User: A methionine sits in a loop among the helices of this site, with acidic residues close by. The target is an HPt domain-containing protein from Cohaesibacter, possibly just one domain of it, and the binder is a nanobody.

Target sequence: MQSQTVILDRDHLARQTMEDEDLQREVLQLFTDQMVLKLGQLDVGVVDRKEYAHSIKGAAKGIGAWQVAHAAEALEAGKGDTQNLVQALRLAVDETLLEIRSILNT

Starting nanobody: QVQLVESGGGLVQAGGSLRLSCAASGIDMDFALMAWYRQDPGKQRALVARILGRVHPKYDDSVKGRFTISRDNAKNTVHLQMNSLKPEDTAVYYCNAFEFDTGEHYWGQGTQVTVSS

Co-folded model of the target and the binder:
């Protein structure tokens, strides 16, 4: 099993939230709200991309969103075309938010 | 490095009010779930109220309508307004922060609240 195909590491999230399901749902909602805000601010283009990427990476690691963490790390490092790196991050976030929405609807 | 400092506890008559404050430092409030817990004499620590980022507070049923949690991210503070206090509210109250970008929980030292009949 490849770790990059895991959208959200539920075991990691459960450990980080002390097996509190209500806390898991609240943290996932906060992550959703923060990703929408931060990605919107990245699109405006007047923010410190490395600082924002670093923040996104930390939040993603906290909930076990490893694909988002990897894409954020690549953007933070700045190795490659910035627009491609931002797009890769956006795609990873979008996929992760779909999984989160599925979880929150149950 | 991370510090949570509670204040505002004390002795109060039943039916009275107290306002607890928690000053936080060394924590990223954008990614913190802030909470108040209490430990009744001889019992385990229990959640009283929590507030996540925005304005979506959650309360234990025993304090709903009487307690209000709030936060001021600009001042890195969290408050618990406690109204209509009852003797059963007597406990040590703890500020708690869960910083989910690090996965760390932080606790204050606690502040005593005593409600006399």
């Amino acid at each position: 099993m490849q770790s990059q195909t895991v959208i959200l590491d539920r075991d990691h999230l459960a450990r980080q939230t002390m097996e509190d399901e209500d806390l898991q749902r609240e943290v996932l909602q906060l992550f959703t709200d923060q990703m929408v805000l931060k990605l919107g601010q990245l699109d405006v283009g007047v923010v410190d991309r490395k600082e924002y990427a670093h923040s996104i990476k930390g939040a993603a690691k906290g909930i076990g969103a490893w694909q988002v963490a990897h894409a954020a790390e690549a953007l933070e490092a700045g190795k490659g075309d910035t627009q491609n790196l931002v797009q890769a991050l956006r795609l990873a976030v979008d996929e992760t938010l779909l999984e989160i929405r599925s979880i929150l609807n149950t | 490095q991370v510090q949570l400092v509670e204040s505002g506890g004390g002795l109060v008559q039943a039916g009275g009010s107290l306002r607890l404050s928690c000053a936080a430092s060394g924590i990223d409030m954008d990614f913190a779930l802030m909470a108040w817990y209490r430990q009744d004499p001889g019992k385990q620590r229990a959640l009283v109220a929590r507030i996540l980022g925005r304005v979506h507070p959650k309360y234990d049923d025993s304090v709903k309508g009487r307690f209000t949690i709030s936060r001021d991210n600009a001042k890195n503070t969290v408050h618990l307004q406690m109204n209509s206090l009852k003797p059963e509210d007597t406990a040590v109250y703890y500020c708690n922060a869960f910083e989910f970008d690090t996965g760390e929980h932080y606790w204050g030292q606690g502040t005593q609240v005593t409600v006399s009949s």

How should I read what follows?

Expert: Every structure and outcome here is computed, so treat each as a plausible prediction that no measurement has checked. Numbering runs sequentially along each chain, with no antibody scheme. That methionine is the target's Met18. Swaps are always in the binder and are made on the running best, initially the starting nanobody, which has no reliably modelled pose.

User: Could M29I+E99D boost the binder's affinity?

Expert: No, predicted binding stays level. The swaps put a branched hydrophobic residue in CDR1 and shorten an acid in CDR3. Neither version settles on the target, so there are no contacts to compare.

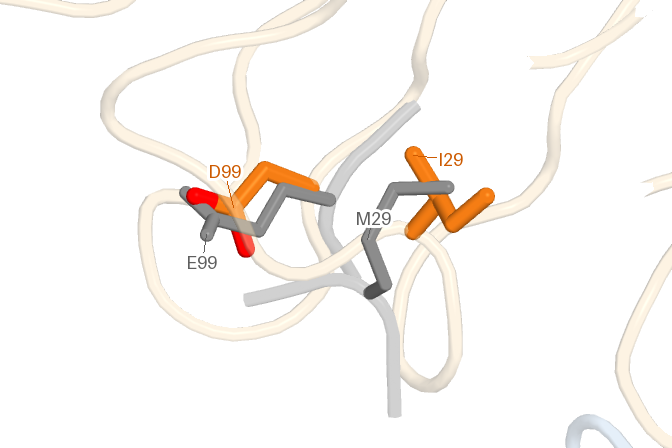
M29I+E99D with the old binder laid onto the new pose and no target residue near enough to draw; close-ups show old side chains in gray, new ones in orange and target residues in blue. Each close-up shows one of several predicted models, with close polar atoms joined by dashes; the discussion ignores those that don't recur across predictions.

User: Is F31Y+F98R worse at binding than the running best?

Expert: Yes, it is predicted to be worse. The CDR1 ring gains a hydroxyl, and a CDR3 ring becomes a long cation. With no dependable pose, the cause is unclear.

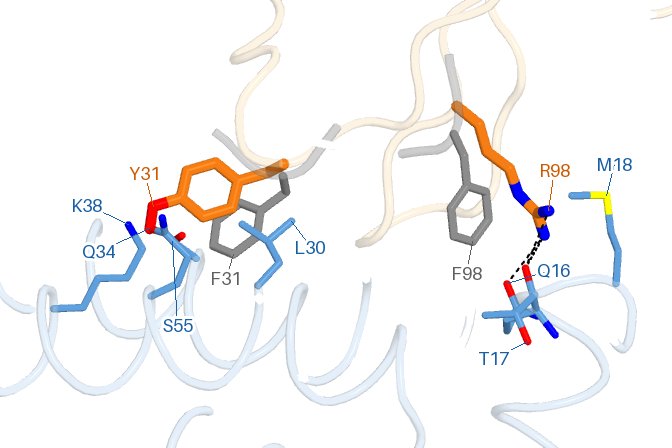
F31Y+F98R with the target's Gln16, Met18, Leu30 and Gln34.

User: Is R50Q+R54M worth synthesizing for tighter binding?

Expert: No, it is expected to bind worse. CDR2 loses both positive charges, which might matter against an acidic site, but no trustworthy contacts support that guess.

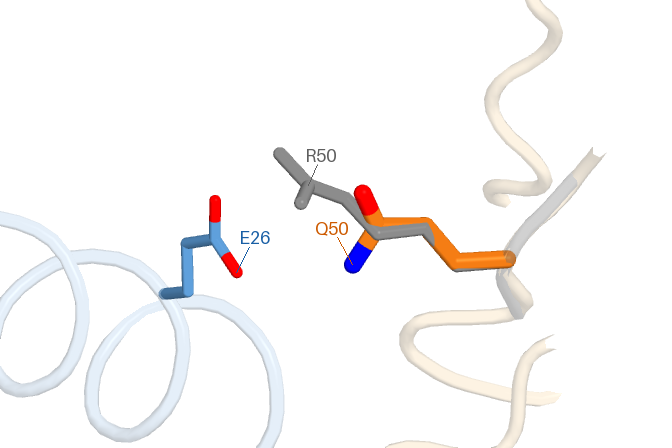
R50Q near the target's Glu26, with the old binder laid onto the new pose.

User: Could D30E+F31G strengthen binding?

Expert: No, computed binding stays about the same. CDR1 gets a longer acid and loses its ring, and the binder's placement remains uncertain.

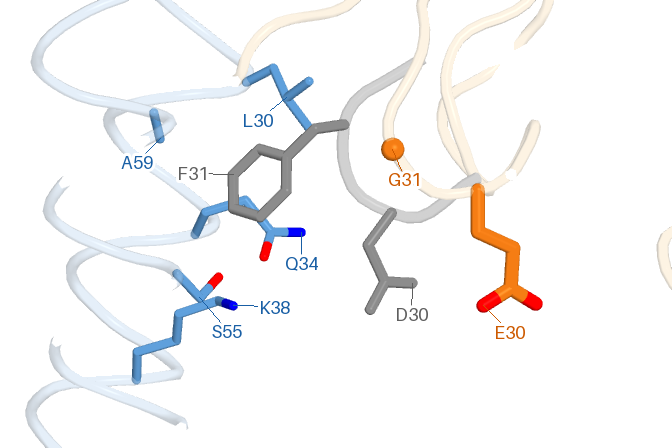
D30E+F31G with the target's Leu30, Gln34, Lys38 and Ala59.

User: Does F31G+D101E bind worse than the running best?

Expert: No, they are comparable in the prediction. The same ring goes, this time alongside a lengthened CDR3 acid. Without a defined interface, that says little about the ring's value.

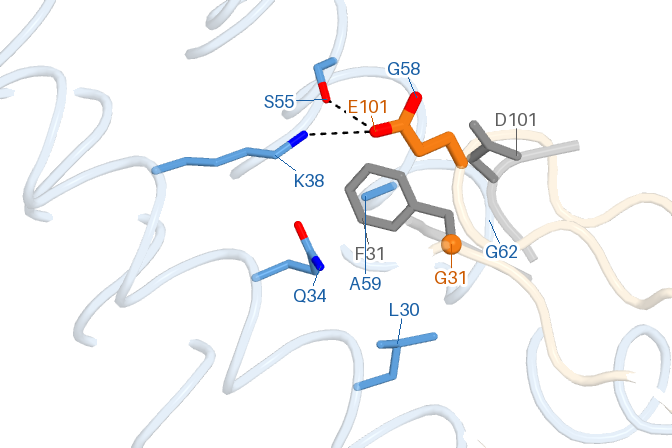
F31G+D101E with the target's Leu30, Gln34, Gly58 and Ala59.

User: Is F98T+T102D worth making?

Expert: Probably not; predicted binding looks unchanged. CDR3 becomes more polar and more negative without finding a definite place on the target.

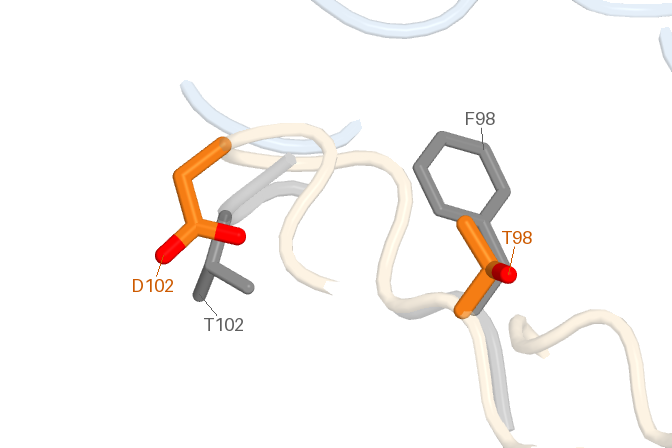
F98T+T102D with the old binder laid onto the new pose and no target residue in range.

User: Could D30E+F31M improve affinity?

Expert: No, it is expected to stay level. Methionine keeps this part of CDR1 hydrophobic while adding flexibility, yet it fares much as glycine does beside the same glutamate. The pose is still unresolved.

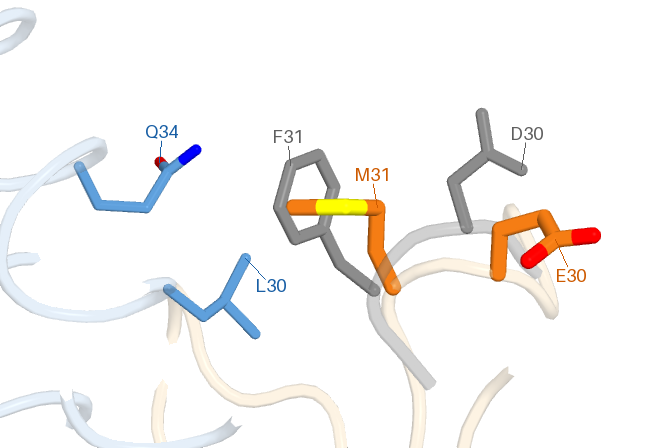
D30E+F31M near the target's Leu30 and Gln34, with the old binder laid onto the new pose.

User: Is F31G+G103E a weaker binder than the running best?

Expert: Yes, the prediction is weaker. CDR1 gains a flexible glycine, while CDR3 trades one for an acid. No reliable contacts exist to explain the drop.

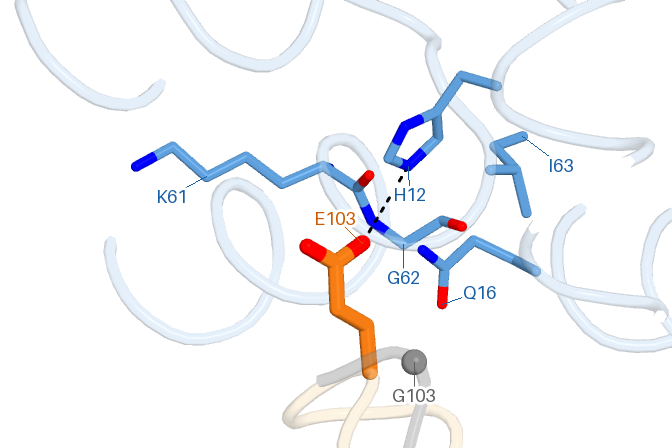
G103E with the target's His12, Gln16, Lys61 and Gly62.

User: Would R50Q+G103P be worth synthesizing?

Expert: No, its modelled binding is worse. CDR2 loses a charge, and proline restricts the CDR3 backbone. Both designs containing Gln50 fall back, which hints that arginine is useful there, though neither isolates the swap or has a credible pose.

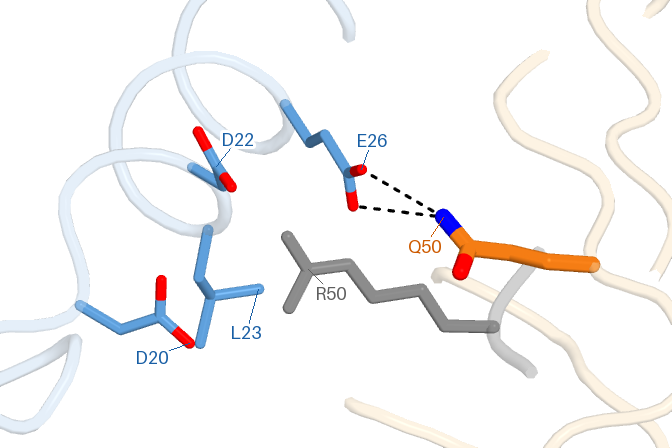
R50Q with the target's Asp20, Asp22, Leu23 and Glu26.

User: Could L52D+F98M tighten binding?

Expert: No, it is predicted to reduce binding. A hydrophobic CDR2 residue turns acidic, and the CDR3 ring becomes a flexible chain. An added acid may suit this site poorly, but the docking is too uncertain to tell.

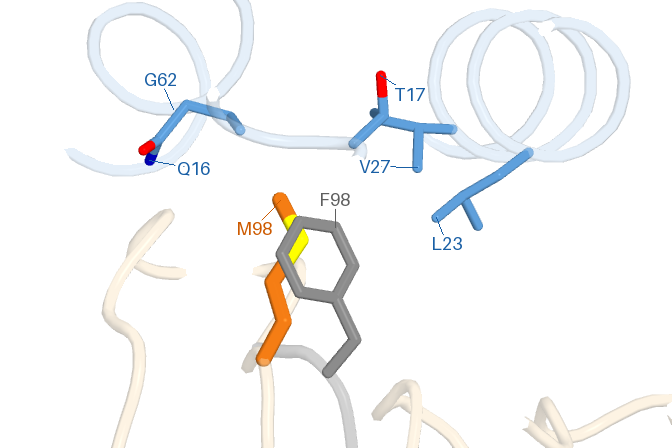
F98M with the target's Gln16, Thr17, Leu23 and Val27.

User: Is H56Y+F98H worse than the running best?

Expert: No, it is predicted to bind far better, and a well-defined pose appears. Tyr56 in CDR2 rests against the target's Glu26, and His98 in CDR3 against the target's Gln16. Tyrosine offers a broader ring than histidine, while histidine brings hydrogen-bonding atoms that phenylalanine lacks. Both plausibly suit these polar partners, though the credit cannot be divided. This design becomes the running best.

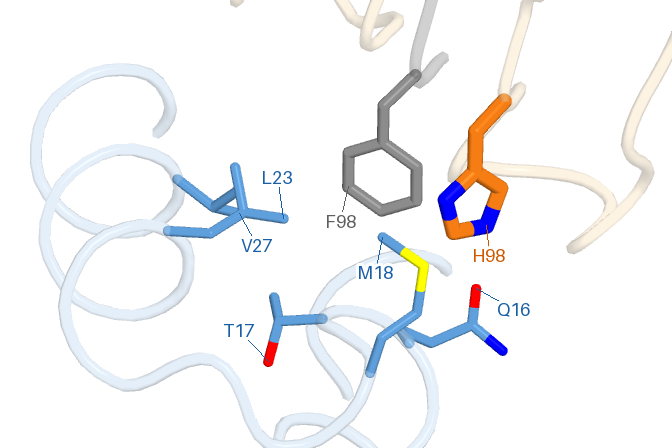
F98H with the target's Gln16, Thr17, Met18, Leu23 and Val27.

User: Is F31P+D101T worth making for a tighter binder?

Expert: No, predicted binding is far worse, and the pose is lost. In the running best, the binder's Phe31 covers a hydrophobic patch formed by the target's Val27, Leu30, Phe31, Ala59 and Ile63, while the binder's Asp101 lies against the target's Gly58. Proline has little of the ring's reach and constrains the loop, so it is a reasonable suspect, but threonine may contribute.

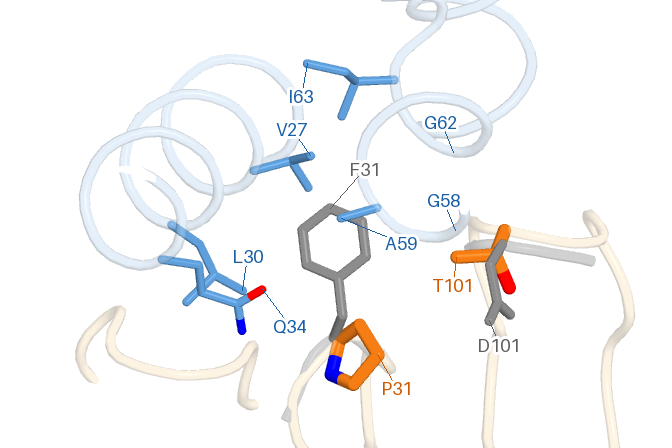
F31P+D101T laid onto the earlier design's pose, with the target's Val27, Leu30, Gly58, Ala59 and Ile63.

User: Could D101A+G103E boost affinity?

Expert: Yes, the predicted gain is large. In CDR3, Ala101 keeps the contact with the target's Gly58, perhaps avoiding the cost of holding a charge against a helix with no side chain there to pair with. Gly103 only grazes the target's Gln16, whereas Glu103 packs against it, and the binder's Phe100 backbone gains a hydrogen bond to that glutamine too. G103E also appears in an earlier, weaker prediction, so its partners evidently matter. Both swaps join the running best.

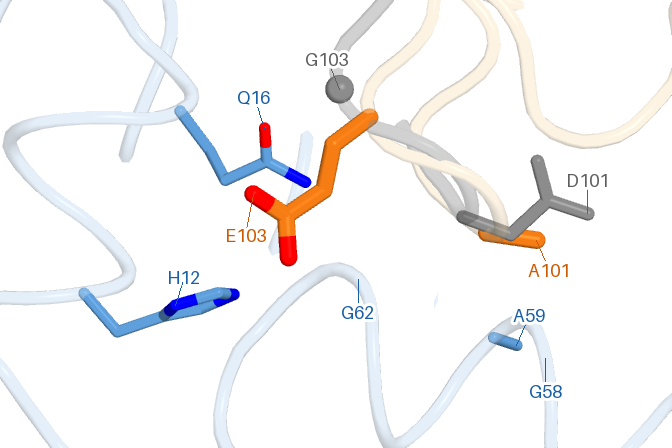
D101A+G103E with the target's His12, Gln16, Gly58, Ala59 and Gly62.

User: Does F31L+Y56N bind worse than the running best?

Expert: Yes, the prediction is worse. The binder's Leu31 still reaches the target's Leu30 and Ala59 but loses the target's Phe31 and Ile63. Asn56 only brushes the target's Glu26, where tyrosine packs. The binder's Asp30 gains a salt bridge to the target's Lys38, but His98 loses its hydrogen bond to the target's Gln16. Shrinking both aromatic residues probably gives up too much contact surface.

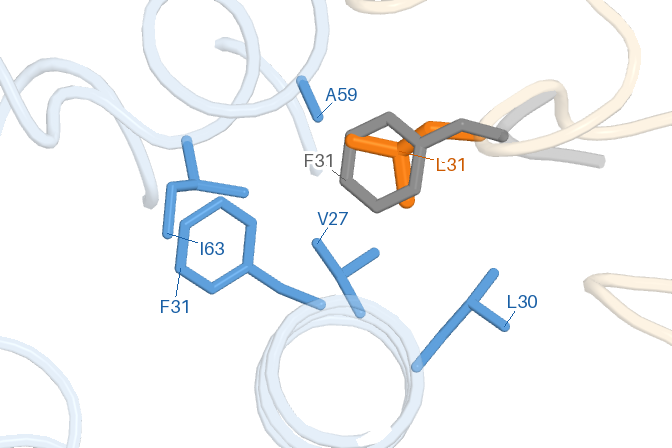
F31L with the target's Val27, Leu30, Phe31, Ala59 and Ile63.

User: Should I synthesize F31Y+V55R for tighter binding?

Expert: No, it is expected to bind worse. The binder's Tyr31 hydrogen-bonds to the target's Gln34 and lies against Lys38 and Ala59, leaving the target's Leu30, Phe31 and Ile63. The hydroxyl seems to draw the ring toward polar neighbours at the expense of hydrophobic packing. In CDR2, Val55 has no lasting contact, and Arg55 adds only a glancing one with the target's Asp33.

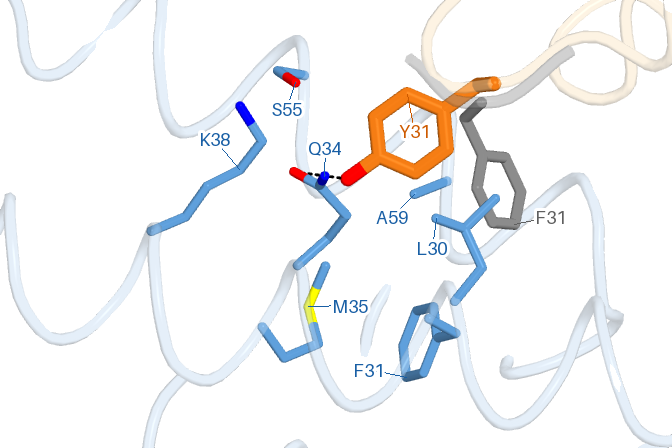
F31Y with the target's Leu30, Phe31, Gln34, Lys38 and Ala59.

User: Could F31Y+G53T raise affinity?

Expert: No, it is predicted to reduce binding sharply. Tyr31 again trades much of the hydrophobic patch for a hydrogen bond to the target's Gln34. In CDR2, Gly53 skims the target's Leu30, and Thr53 only skims that residue and Glu26. The binder's His98 also loses its hydrogen bond to the target's Gln16. The steeper fall may mean that a branched side chain fits this turn poorly, though that swap is not tested alone.

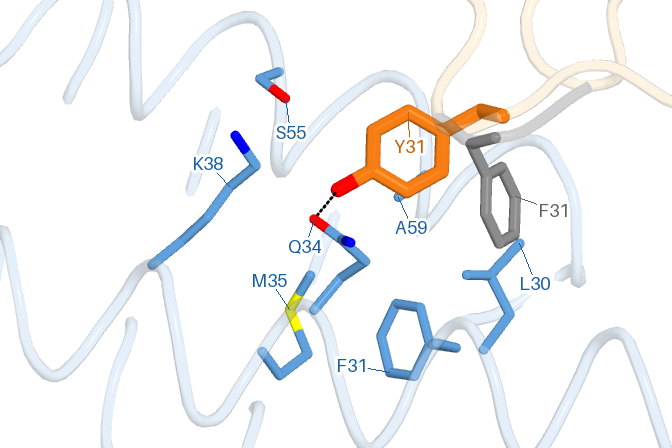
F31Y with the target's Phe31, Gln34, Met35, Ser55 and Ala59.

User: Is P57I+H105D worse than the running best?

Expert: No, it is predicted to be better. Neither position 57 in CDR2 nor position 105 in CDR3 holds a steady target contact before or after, so the effect looks indirect. The binder's Phe31 gains packing with the target's Gln34, Arg50 reaches the target's Met18, and the Arg54 backbone hydrogen-bonds to the target's Glu26. In exchange, Arg50 loses its salt bridge to Glu26, and His98 its packing against the target's Gln16. Removing proline may let CDR2 settle differently, but the contacts do not show which swap is responsible. Both are carried forward.

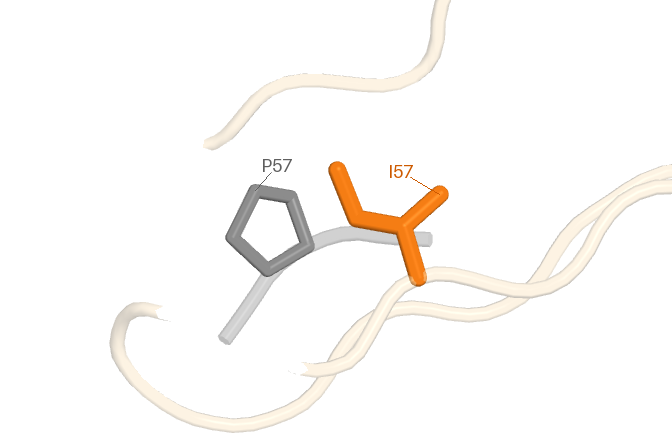
P57I, with no target residue close enough to draw.

User: Is V55Y+Y56R worth synthesizing?

Expert: No, computed binding is worse. In the running best, Tyr56 hydrogen-bonds to the target's Asp20 and nestles against Asp20, Asp22, Leu23 and Glu26. Arg56 instead runs along the target's Glu26, Gln29 and Leu30 to a salt bridge with Asp33. Tyr55 loses valine's faint touch on Glu26.

The binder's Arg50 regains its salt bridge to Glu26, and His98 bonds to the target's Gln16 backbone. However, packing is lost between the binder's Phe31, Arg50 and Leu52 and the target's Val27, Met18 and Leu23, respectively. The added charge pairs apparently cannot replace that close fit.

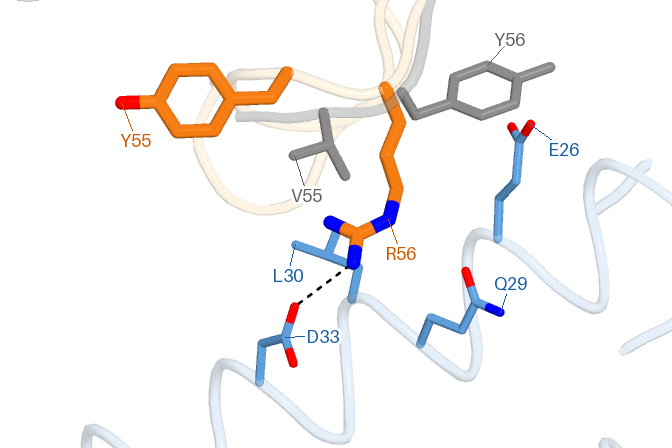
V55Y+Y56R with the target's Glu26, Gln29, Leu30 and Asp33, the old binder laid onto the new pose.

User: Could G53D+K58Y boost binding?

Expert: No, it is expected to weaken it. Where Gly53 makes only light contact, Asp53 packs against the target's Leu30 but brings a negative charge close to Glu26, probably causing repulsion. Also in CDR2, Tyr58 loses lysine's slight contact with the target's Asp20. The binder's Leu33 and His98 pick up the target's Met18, and Val55 picks up Glu26, but Arg50 leaves Met18 and the Arg54 backbone bond to Glu26 disappears.

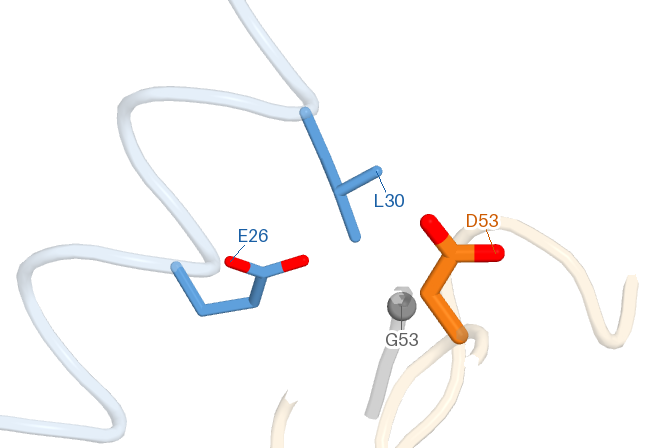
G53D with the target's Glu26 and Leu30.

User: Which design comes out best overall?

Expert: The one carrying H56Y+P57I+F98H+D101A+G103E+H105D. It has a confidently modelled interface and is predicted to bind far better than the start.

Final nanobody: QVQLVESGGGLVQAGGSLRLSCAASGIDMDFALMAWYRQDPGKQRALVARILGRVYIKYDDSVKGRFTISRDNAKNTVHLQMNSLKPEDTAVYYCNAHEFATEEDYWGQGTQVTVSS

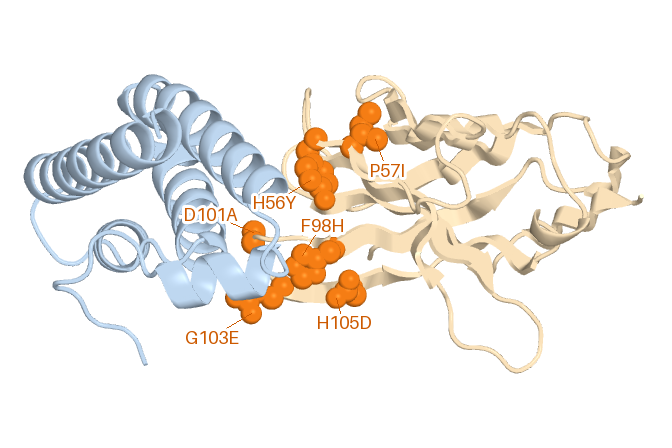
The final complex, with the target in pale blue, the binder in pale orange and the side chains that differ from the start as orange spheres.

User: What does this target want from a binder?

Expert: The predictions favor a hydrophobic centre with polar contacts around it. The binder's Phe31 covers the target's Val27, Leu30, Gln34 and Ala59, while the binder's Leu33, Leu52 and Phe100 extend that packing over the target's Leu23 and Val27.

On the acidic side, they favor tyrosine at binder position 56, which both packs and hydrogen-bonds to the target's Asp20. The binder's Arg50 pairs with that aspartate and rests on Met18, and the Arg54 backbone bonds to the target's Glu26. In CDR3, they favor polar side chains at 98 and 103, with histidine bonding to the target's Gln16 and glutamate to His12, plus a small neutral alanine at 101 against the target's Gly58. Ile57 and Asp105 belong to the favored design without direct contacts.

Once the pose is established, the predictions disfavor proline, leucine or tyrosine at binder position 31, asparagine or arginine at 56, and threonine or aspartate in place of Gly53. All swaps come in pairs, so these preferences are inferences, but designs that give up the central packing for a new hydrogen bond or salt bridge are consistently predicted to bind worse.